How does an antibody hold a surface where charged side chains, oily patches and exposed backbone lie side by side? Any polar group it covers gives up water and needs a new partner, while the nonpolar parts call for a close fit. This site on 6-carboxy-5,6,7,8-tetrahydropterin synthase from Hyphomicrobiales poses that problem across a stretch of loops, helices and strands.

Target sequence: MTLEFEVYREFCFEAAHALCDPEHPTGGIYRNLHGHSFRVRVTLRGPRVEGEDWVMDLGKLGRRLALLRETLDHSFLNELDGLGKPTLENLCVFIWRDLEADLPAIFEVGVFRDTCNEGCVLRKR

The starting binder is an antibody Fv: VH: QVQLVQSGAEVKKPGSSVKVSCKASGYTSGNHGTSWVRQAPGQGLEYLGYITEVNGDTNYNEKFKGRVTITADKSTSTAYMELSSLRSEDTAVYYCARPVRGDPKYRGQMVWGQGTMVTVSS VL: DVVMTQSPLSLPVTLGQPASISCRSSQSLLVLNLVNYLNWFQQRPGQSPRRLIYKASKRASGVPDRFSGSGSGTDFTLKISRVEAEDVGVYYCMQTLFQPRTFGQGTKLEIK

Here is the predicted structure of the unmutated complex.
């Protein structure tokens, strides 16, 4: 029997964003700037690594996520190259693509605004 | 080693188009935005726009709206900038640029291509 | 468009002396008291630009500590504590908060 496990770490960051005015869909003056707290969960999935008793060292995962947090925390998300429009969906994709070369076992990325009771989850099928 | 390599210099007639390529190598992350900037001879830097390569979202400087098209091919890690209806004032060096993320050795760095000279003359 | 105004446009400096370049933005670059979206670039003769400073005051990796950035809102300064021969080139500020992103005119630094 081959067991598969899901292991995860979370981090939080605070950032500002605006969505473009519909009358200025690209390159326009930003309006309605908002600050939010975000919670991110990154989940890896797989069997325990041969010779180790874990899917991945969670300390190593935490250190990698700390580098990502430096990019996101206290930022204006609309300025973040590679994100596009700062939607929860695009944040999930951005985080996934930022991590996938270093974390090939990545299975799920969740981005949540807990103060608004909302979130988005990107999951591998 | 992280780098951006651009296509070679071009000489074009007014009214024609040019397409400059920018190939990325050495990156460990695939989620990037590639920016395009130009510099006329003896002049300062001017922003053209960018593309978010993973989903194709673009943002253009409205000064060039209708003439500039930025695209990307994820399979080759290459971004493209096409400028149409060329005029003599479009003579410039065209640069691509991308941030480096996920590696503290490169924190805050932005990698620029070597530049592509485009000359528009009769 | 947000206008970025640099001064001086030409800066002759004696080797080993400090240098200071000013950048003023026509709009505040400070977002909700979080960060100023102001960058400083250096372009050495015949080379592509390189980023020295991001978020107004953060030095990019590999940039010597003689370079520092300061300022907030609309007024920003790049300082070089002791100018070296390799610092010759043109320095640009750039704002990234408003679209289109815009650069200052450039400041040409030369050794006297």

All structures and outcomes here are computed predictions of how good the interface is, and none rests on an experiment. Numbering runs sequentially along each chain and follows no antibody scheme. Binder residues are marked heavy or light, and all others belong to the target. Each mutant is built on and compared with the current lead, which at first is the starting design.

Q: Light Arg101, in CDR-L3, forms a salt bridge with target Asp81 and a hydrogen bond to the backbone of Glu79. In which direction does light Arg101Gln push binding?

A: Downward, by prediction, so the starting design stays. The glutamine cannot be placed with confidence. Being shorter and neutral, it probably leaves this acidic loop without the opposite charge that arginine supplies.

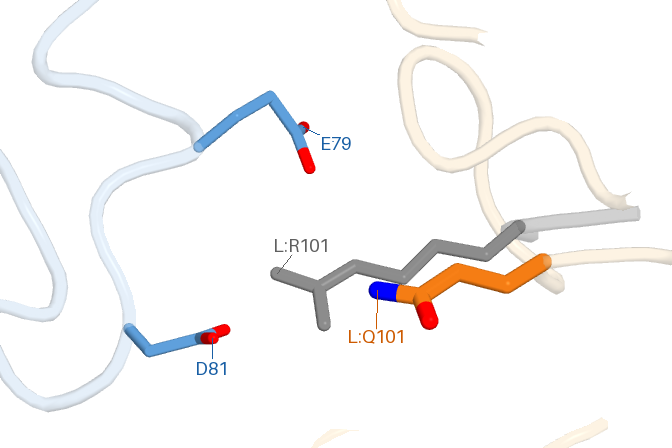
Light Arg101Gln beside target Glu79 and Asp81, with the old side chain gray, the new one orange and target residues blue. In every panel, a dashed line is a polar contact in that particular model; the text follows the consensus of the predictions, so the two can differ.

Q: Heavy Arg101, in CDR-H3, rests against target Phe94 and hydrogen-bonds to the backbone of Asp81. Would heavy Arg101Tyr likely compromise the binder's hold?

A: Unlikely; the predicted hold tightens greatly, and this mutant becomes the current lead. Tyrosine keeps the backbone bond and fits among Thr71, Leu80, Asp81 and Phe94. Its ring seems to fill the space between helices and loop better than a flexible, charged chain does. That apparently outweighs losing the bond from heavy Thr52 to the Gly84 backbone and the contact of light Gln99 with Tyr30.

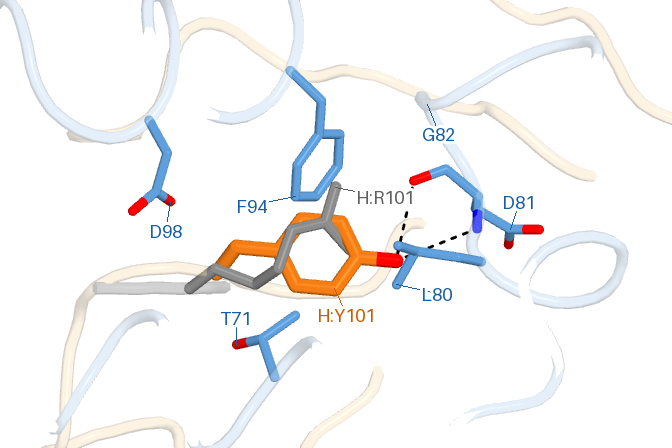
Heavy Arg101Tyr among target Thr71, Leu80, Asp81 and Phe94.

Q: Heavy Ser35, in CDR-H1, only grazes target Asp81. Would heavy Ser35Asp strengthen the grip?

A: No, the modelled grip is far weaker, and the swap is dropped. The new side chain has no reliable position, but bringing a carboxylate close to that of Asp81 would be expected to cause repulsion.

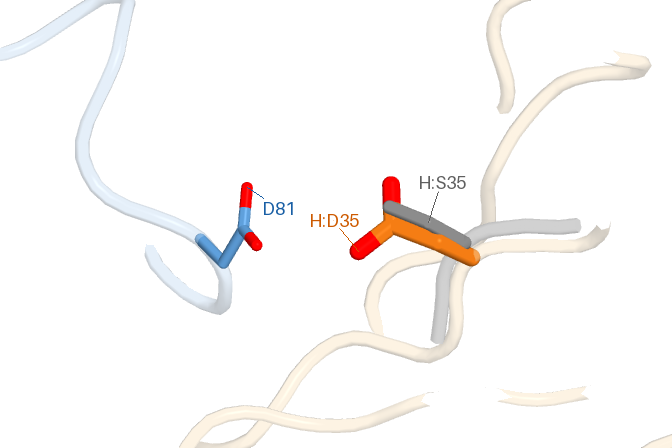
Heavy Ser35Asp next to target Asp81.

Q: Light Lys55, in CDR-L2, lies just within reach of target Asp73 and His74. Does light Lys55Ser weaken binding?

A: Yes, predicted binding falls sharply, so the lysine stays. Where the serine sits is uncertain. The faint original contacts do not explain so large a loss, though lysine may attract Asp73 without pressing against it.

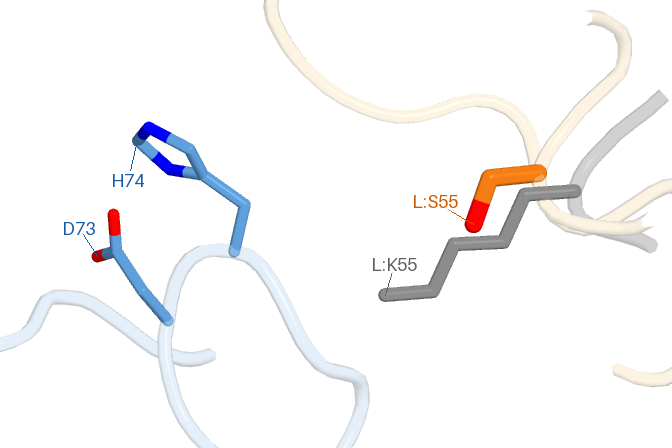
Light Lys55Ser near target Asp73 and His74.

Q: In CDR-H1, heavy Ser29 hydrogen-bonds to target Asp98, while heavy Asn31 leans on Phe94 and bonds to its backbone. How do heavy Ser29Asp and heavy Asn31Asp together alter recognition?

A: Computed recognition worsens greatly, and neither swap is kept. Neither aspartate takes a clear position. A charged aspartate cannot donate a side-chain hydrogen bond, and Asp98 would probably repel it, but the blame cannot be divided between the swaps.

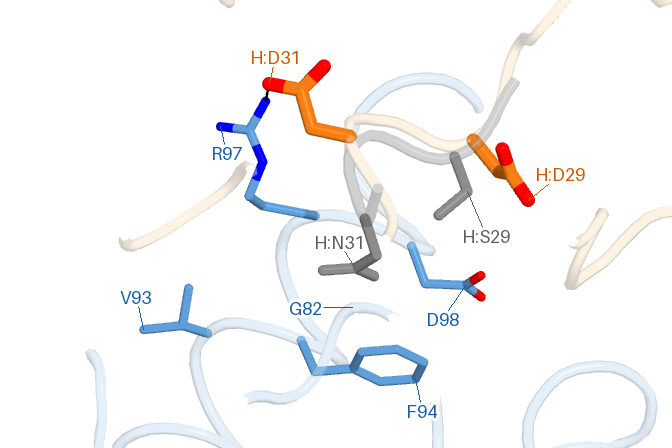
Heavy Ser29Asp and Asn31Asp facing target Phe94, Arg97 and Asp98.

Q: Heavy Gly33, in CDR-H1, skims target Asp81 and Gly82, and light Leu30, in CDR-L1, has no lasting target contact. Would the mutant with heavy Gly33Ser and light Leu30Phe hurt the grip?

A: Yes, it is predicted to weaken binding, and the current lead stands. The serine meets Asp81, while the phenylalanine finds no steady partner. Some packing appears elsewhere, but hydrogen bonds to Glu79 and to the backbones of Arg97 and His74 vanish. Added bulk at either position may nudge the binder's loops out of alignment.

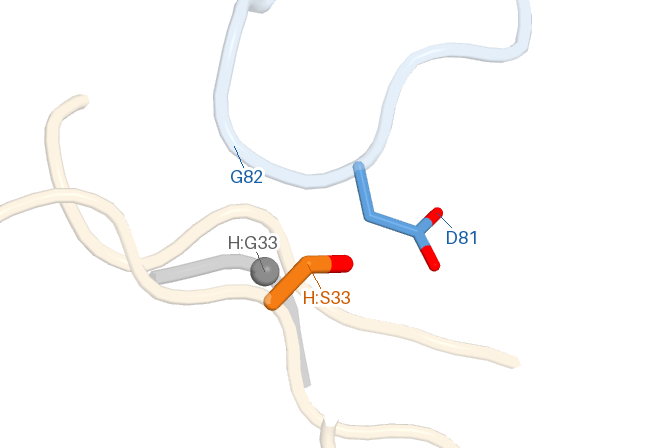
Heavy Gly33Ser beside target Asp81 and Gly82.

Q: Heavy Val54, in CDR-H2, touches target Arg97, and light Phe98, in CDR-L3, lies against Ile29 and Tyr30. Which way do heavy Val54Trp and light Phe98Gln move binding?

A: Upward in the prediction, and both swaps join the current lead. Tryptophan spreads over Asn90, Val93 and Arg97 and hydrogen-bonds to the Gly82 backbone. Glutamine trades the old packing for a bond to the Tyr30 backbone. Target Glu79 also changes partners, leaving light Thr96 for a hydrogen bond with light Gln99 and a salt bridge with light Arg101. Broader coverage of the helix is a plausible benefit, although neither swap can be credited alone.

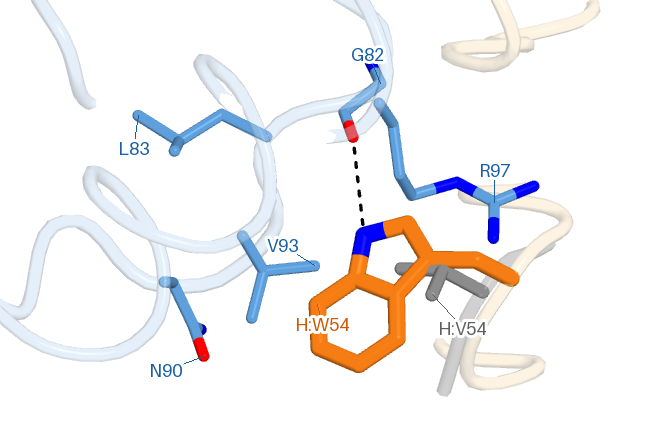
Heavy Val54Trp with target Gly82, Asn90, Val93 and Arg97.

Q: Heavy Tyr101 nestles among target Thr71, Leu80, Asp81 and Phe94 and bonds to the Asp81 backbone, while light Arg101 pairs with Glu79 and Asp81. Would heavy Tyr101Ile with light Arg101His compromise the hold?

A: Yes, severely, according to the model, and both are set aside. Isoleucine reaches only Thr71 and Asp81, and histidine offers a hydrogen bond to Glu79 in place of the salt bridges. Reduced packing and the loss of a dependable positive charge could each contribute.

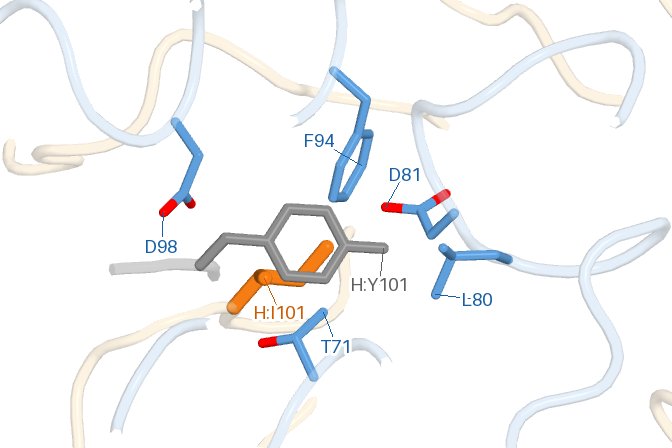
Heavy Tyr101Ile among target Thr71, Leu80, Asp81 and Phe94.

Q: Heavy Asn31 still touches target Phe94 and bonds to its backbone, and heavy Arg107, in CDR-H3, forms a salt bridge with Glu70. Would heavy Asn31Ser plus heavy Arg107Lys strengthen the grip?

A: No, predicted binding stays roughly where it is, and the current lead is unchanged. Serine preserves the Phe94 contacts and adds a bond to the Asp98 backbone, while lysine keeps the salt bridge. Each replacement appears able to do its predecessor's chemical job.

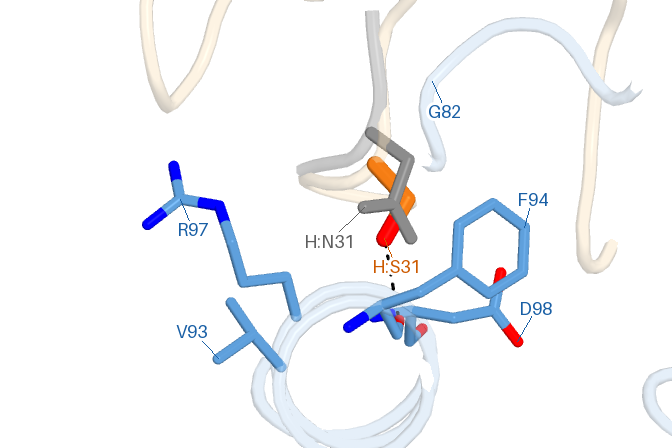
Heavy Asn31Ser alongside target Phe94, Arg97 and Asp98.

Q: Heavy Asn55, in CDR-H2, brushes target Gly84, and heavy Arg107 pairs with Glu70. Does combining heavy Asn55Tyr with heavy Arg107Asp weaken binding?

A: Yes, the computed loss is large, so neither is carried forward. The placement of both side chains is unclear. Aspartate would turn attraction to Glu70 into repulsion, and tyrosine might also crowd the loop at Gly84.

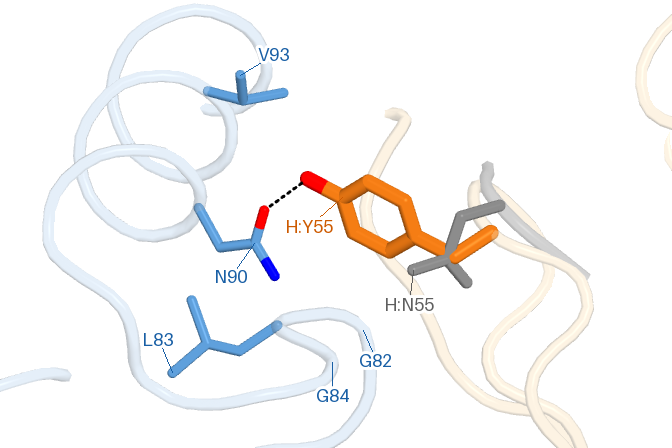
Heavy Asn55Tyr near target Gly82, Leu83 and Gly84.

Q: Heavy Pro104, in CDR-H3, sits against target Leu67, and light Arg101 bridges to Glu79 and Asp81. What do heavy Pro104Val and light Arg101Asn do to recognition?

A: It is predicted to become much worse, and the current lead holds. The model settles on no position for either residue. Asparagine cannot form salt bridges, which fits the earlier result with glutamine there. Removing proline may loosen its loop as well.

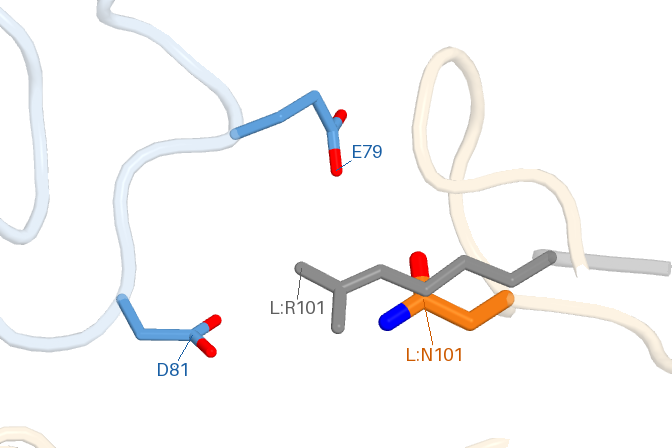
Light Arg101Asn opposite target Glu79 and Asp81.

Q: Heavy Thr52, in CDR-H2, lies close against target Gly82 and Gly84. Would the heavy Thr52Trp mutant hurt the grip?

A: Yes, it is expected to weaken binding greatly, and threonine stays. The tryptophan has no well-defined placement. Since threonine already meets the target's main chain at these glycines, there is probably no room for a large ring system.

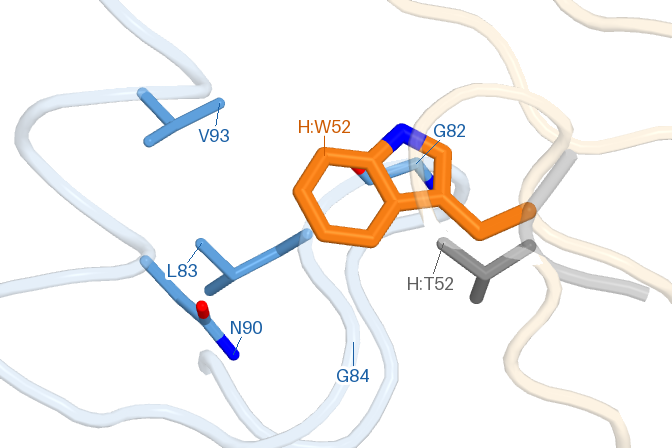
Heavy Thr52Trp by target Gly82, Leu83 and Gly84.

Q: Heavy Asp103, in CDR-H3, makes only glancing contact with target Leu67. In which direction does heavy Asp103Gly push binding?

A: Steeply downward in the model, so the swap is discarded. Glycine grazes Leu67 too, so local contacts do not explain the result. Farther off, light Leu32 shifts from His34 to Ala16, and bonds from heavy Ser29 to Asp98 and from light Lys55 to the Asp73 backbone disappear. A more flexible loop might change how the whole antibody sits.

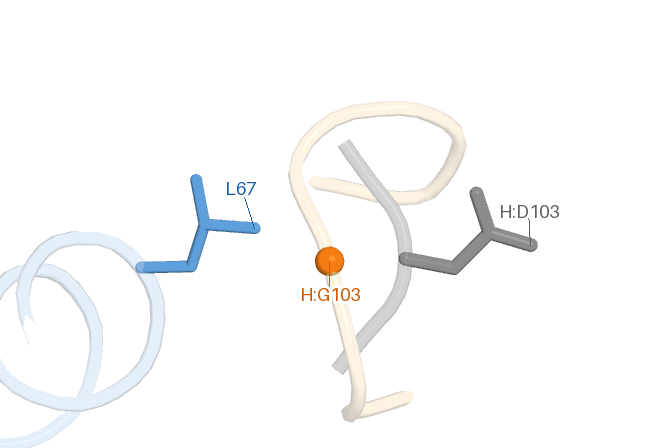
Heavy Asp103Gly next to target Leu67.

Q: Heavy Gly33 is at the fringe of target Asp81 and Gly82, as heavy Asp103 is of Leu67. Would heavy Gly33Gln with heavy Asp103Glu likely loosen the hold?

A: Yes, the predicted hold is far poorer, and neither swap is kept. Neither side chain can be located reliably. Crowding at heavy position 33 would fit this mutant and the earlier serine one, but each carries another swap that could be responsible.

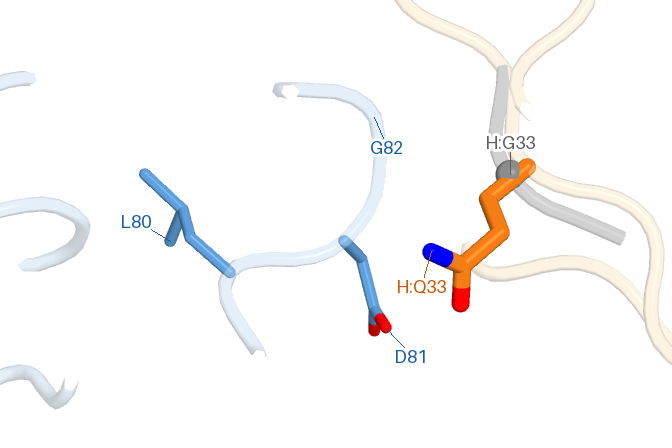
Heavy Gly33Gln near target Leu80, Asp81 and Gly82.

Q: Heavy Asn31 contacts target Phe94 through packing and a bond to its backbone. Would heavy Asn31Glu alone strengthen the grip?

A: No, it weakens the modelled grip, and asparagine remains. Glutamate leaves Phe94 and merely brushes Arg97, while heavy Ser29 loses its bond to Asp98. Together with the aspartate and serine mutants, this suggests that the position suits a small, neutral hydrogen-bond donor.

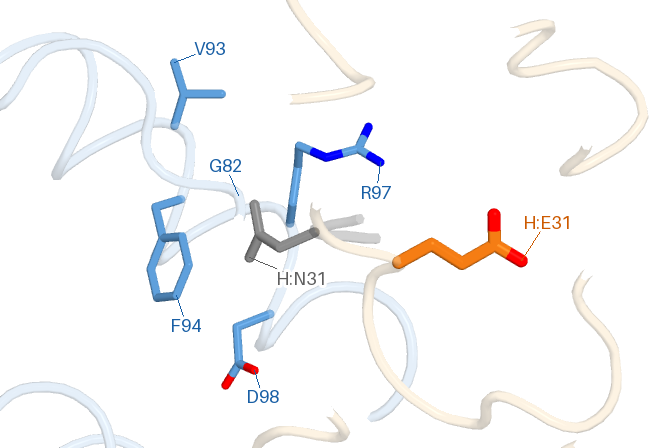
Heavy Asn31Glu with target Phe94, Arg97 and Asp98.

Q: Light Tyr37, in CDR-L1, covers target Ser75 and Phe76 and hydrogen-bonds to the Phe76 backbone. Does light Tyr37Arg weaken binding?

A: No, it is predicted to strengthen it, and the mutant becomes the current lead. Arginine gives up those contacts and bonds to the Glu79 backbone. Elsewhere, heavy Trp54 gains a bond to the Leu83 backbone, and light Leu34 settles against Ala15 and Ala16. A long, positively charged donor probably suits this acidic loop, and the distant adjustments may help.

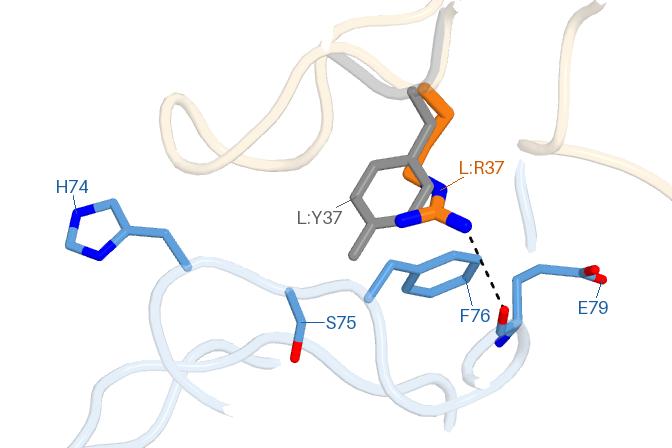
Light Tyr37Arg beside target His74, Ser75, Phe76 and Glu79.

The highest-ranked design overall carries heavy Val54Trp, heavy Arg101Tyr, light Tyr37Arg and light Phe98Gln. Its interface is modelled with confidence, and its predicted binding is far better than that of the start.

Final sequence: VH: QVQLVQSGAEVKKPGSSVKVSCKASGYTSGNHGTSWVRQAPGQGLEYLGYITEWNGDTNYNEKFKGRVTITADKSTSTAYMELSSLRSEDTAVYYCARPVYGDPKYRGQMVWGQGTMVTVSS VL: DVVMTQSPLSLPVTLGQPASISCRSSQSLLVLNLVNRLNWFQQRPGQSPRRLIYKASKRASGVPDRFSGSGSGTDFTLKISRVEAEDVGVYYCMQTLQQPRTFGQGTKLEIK

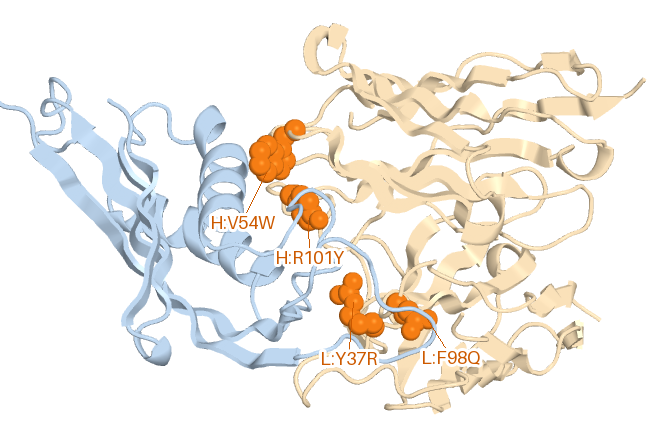
The final complex, with the target pale blue, the binder pale orange and side chains that differ from the start as orange spheres.

The predictions favor a binder that surrounds the target loop from Glu79 to Gly84 with positive charge from the light chain and aromatic rings from the heavy chain. Light Arg101 pairs with Glu79 and Asp81, and light Arg37 bonds to the Glu79 backbone. Heavy Tyr101, the largest predicted gain from a single swap, fits among Thr71, Leu80 and Phe94. Heavy Trp54 lies across Asn90 and Arg97, though its benefit is seen only together with light Gln98.

Around that core, the models favor arginine or lysine at heavy 107 opposite Glu70, lysine at light 55 near Asp73, and small neutral donors at heavy 29 and 31 by Asp98 and Phe94. They also favor retaining heavy Asp103, slight as its contact is. They argue against acids at heavy 31 and 35, bulk at heavy 52, and removing the charge from light 55 or 101. On the less certain evidence of paired swaps, acids at heavy 29 and 107 and anything larger than glycine at heavy 33 are also best avoided.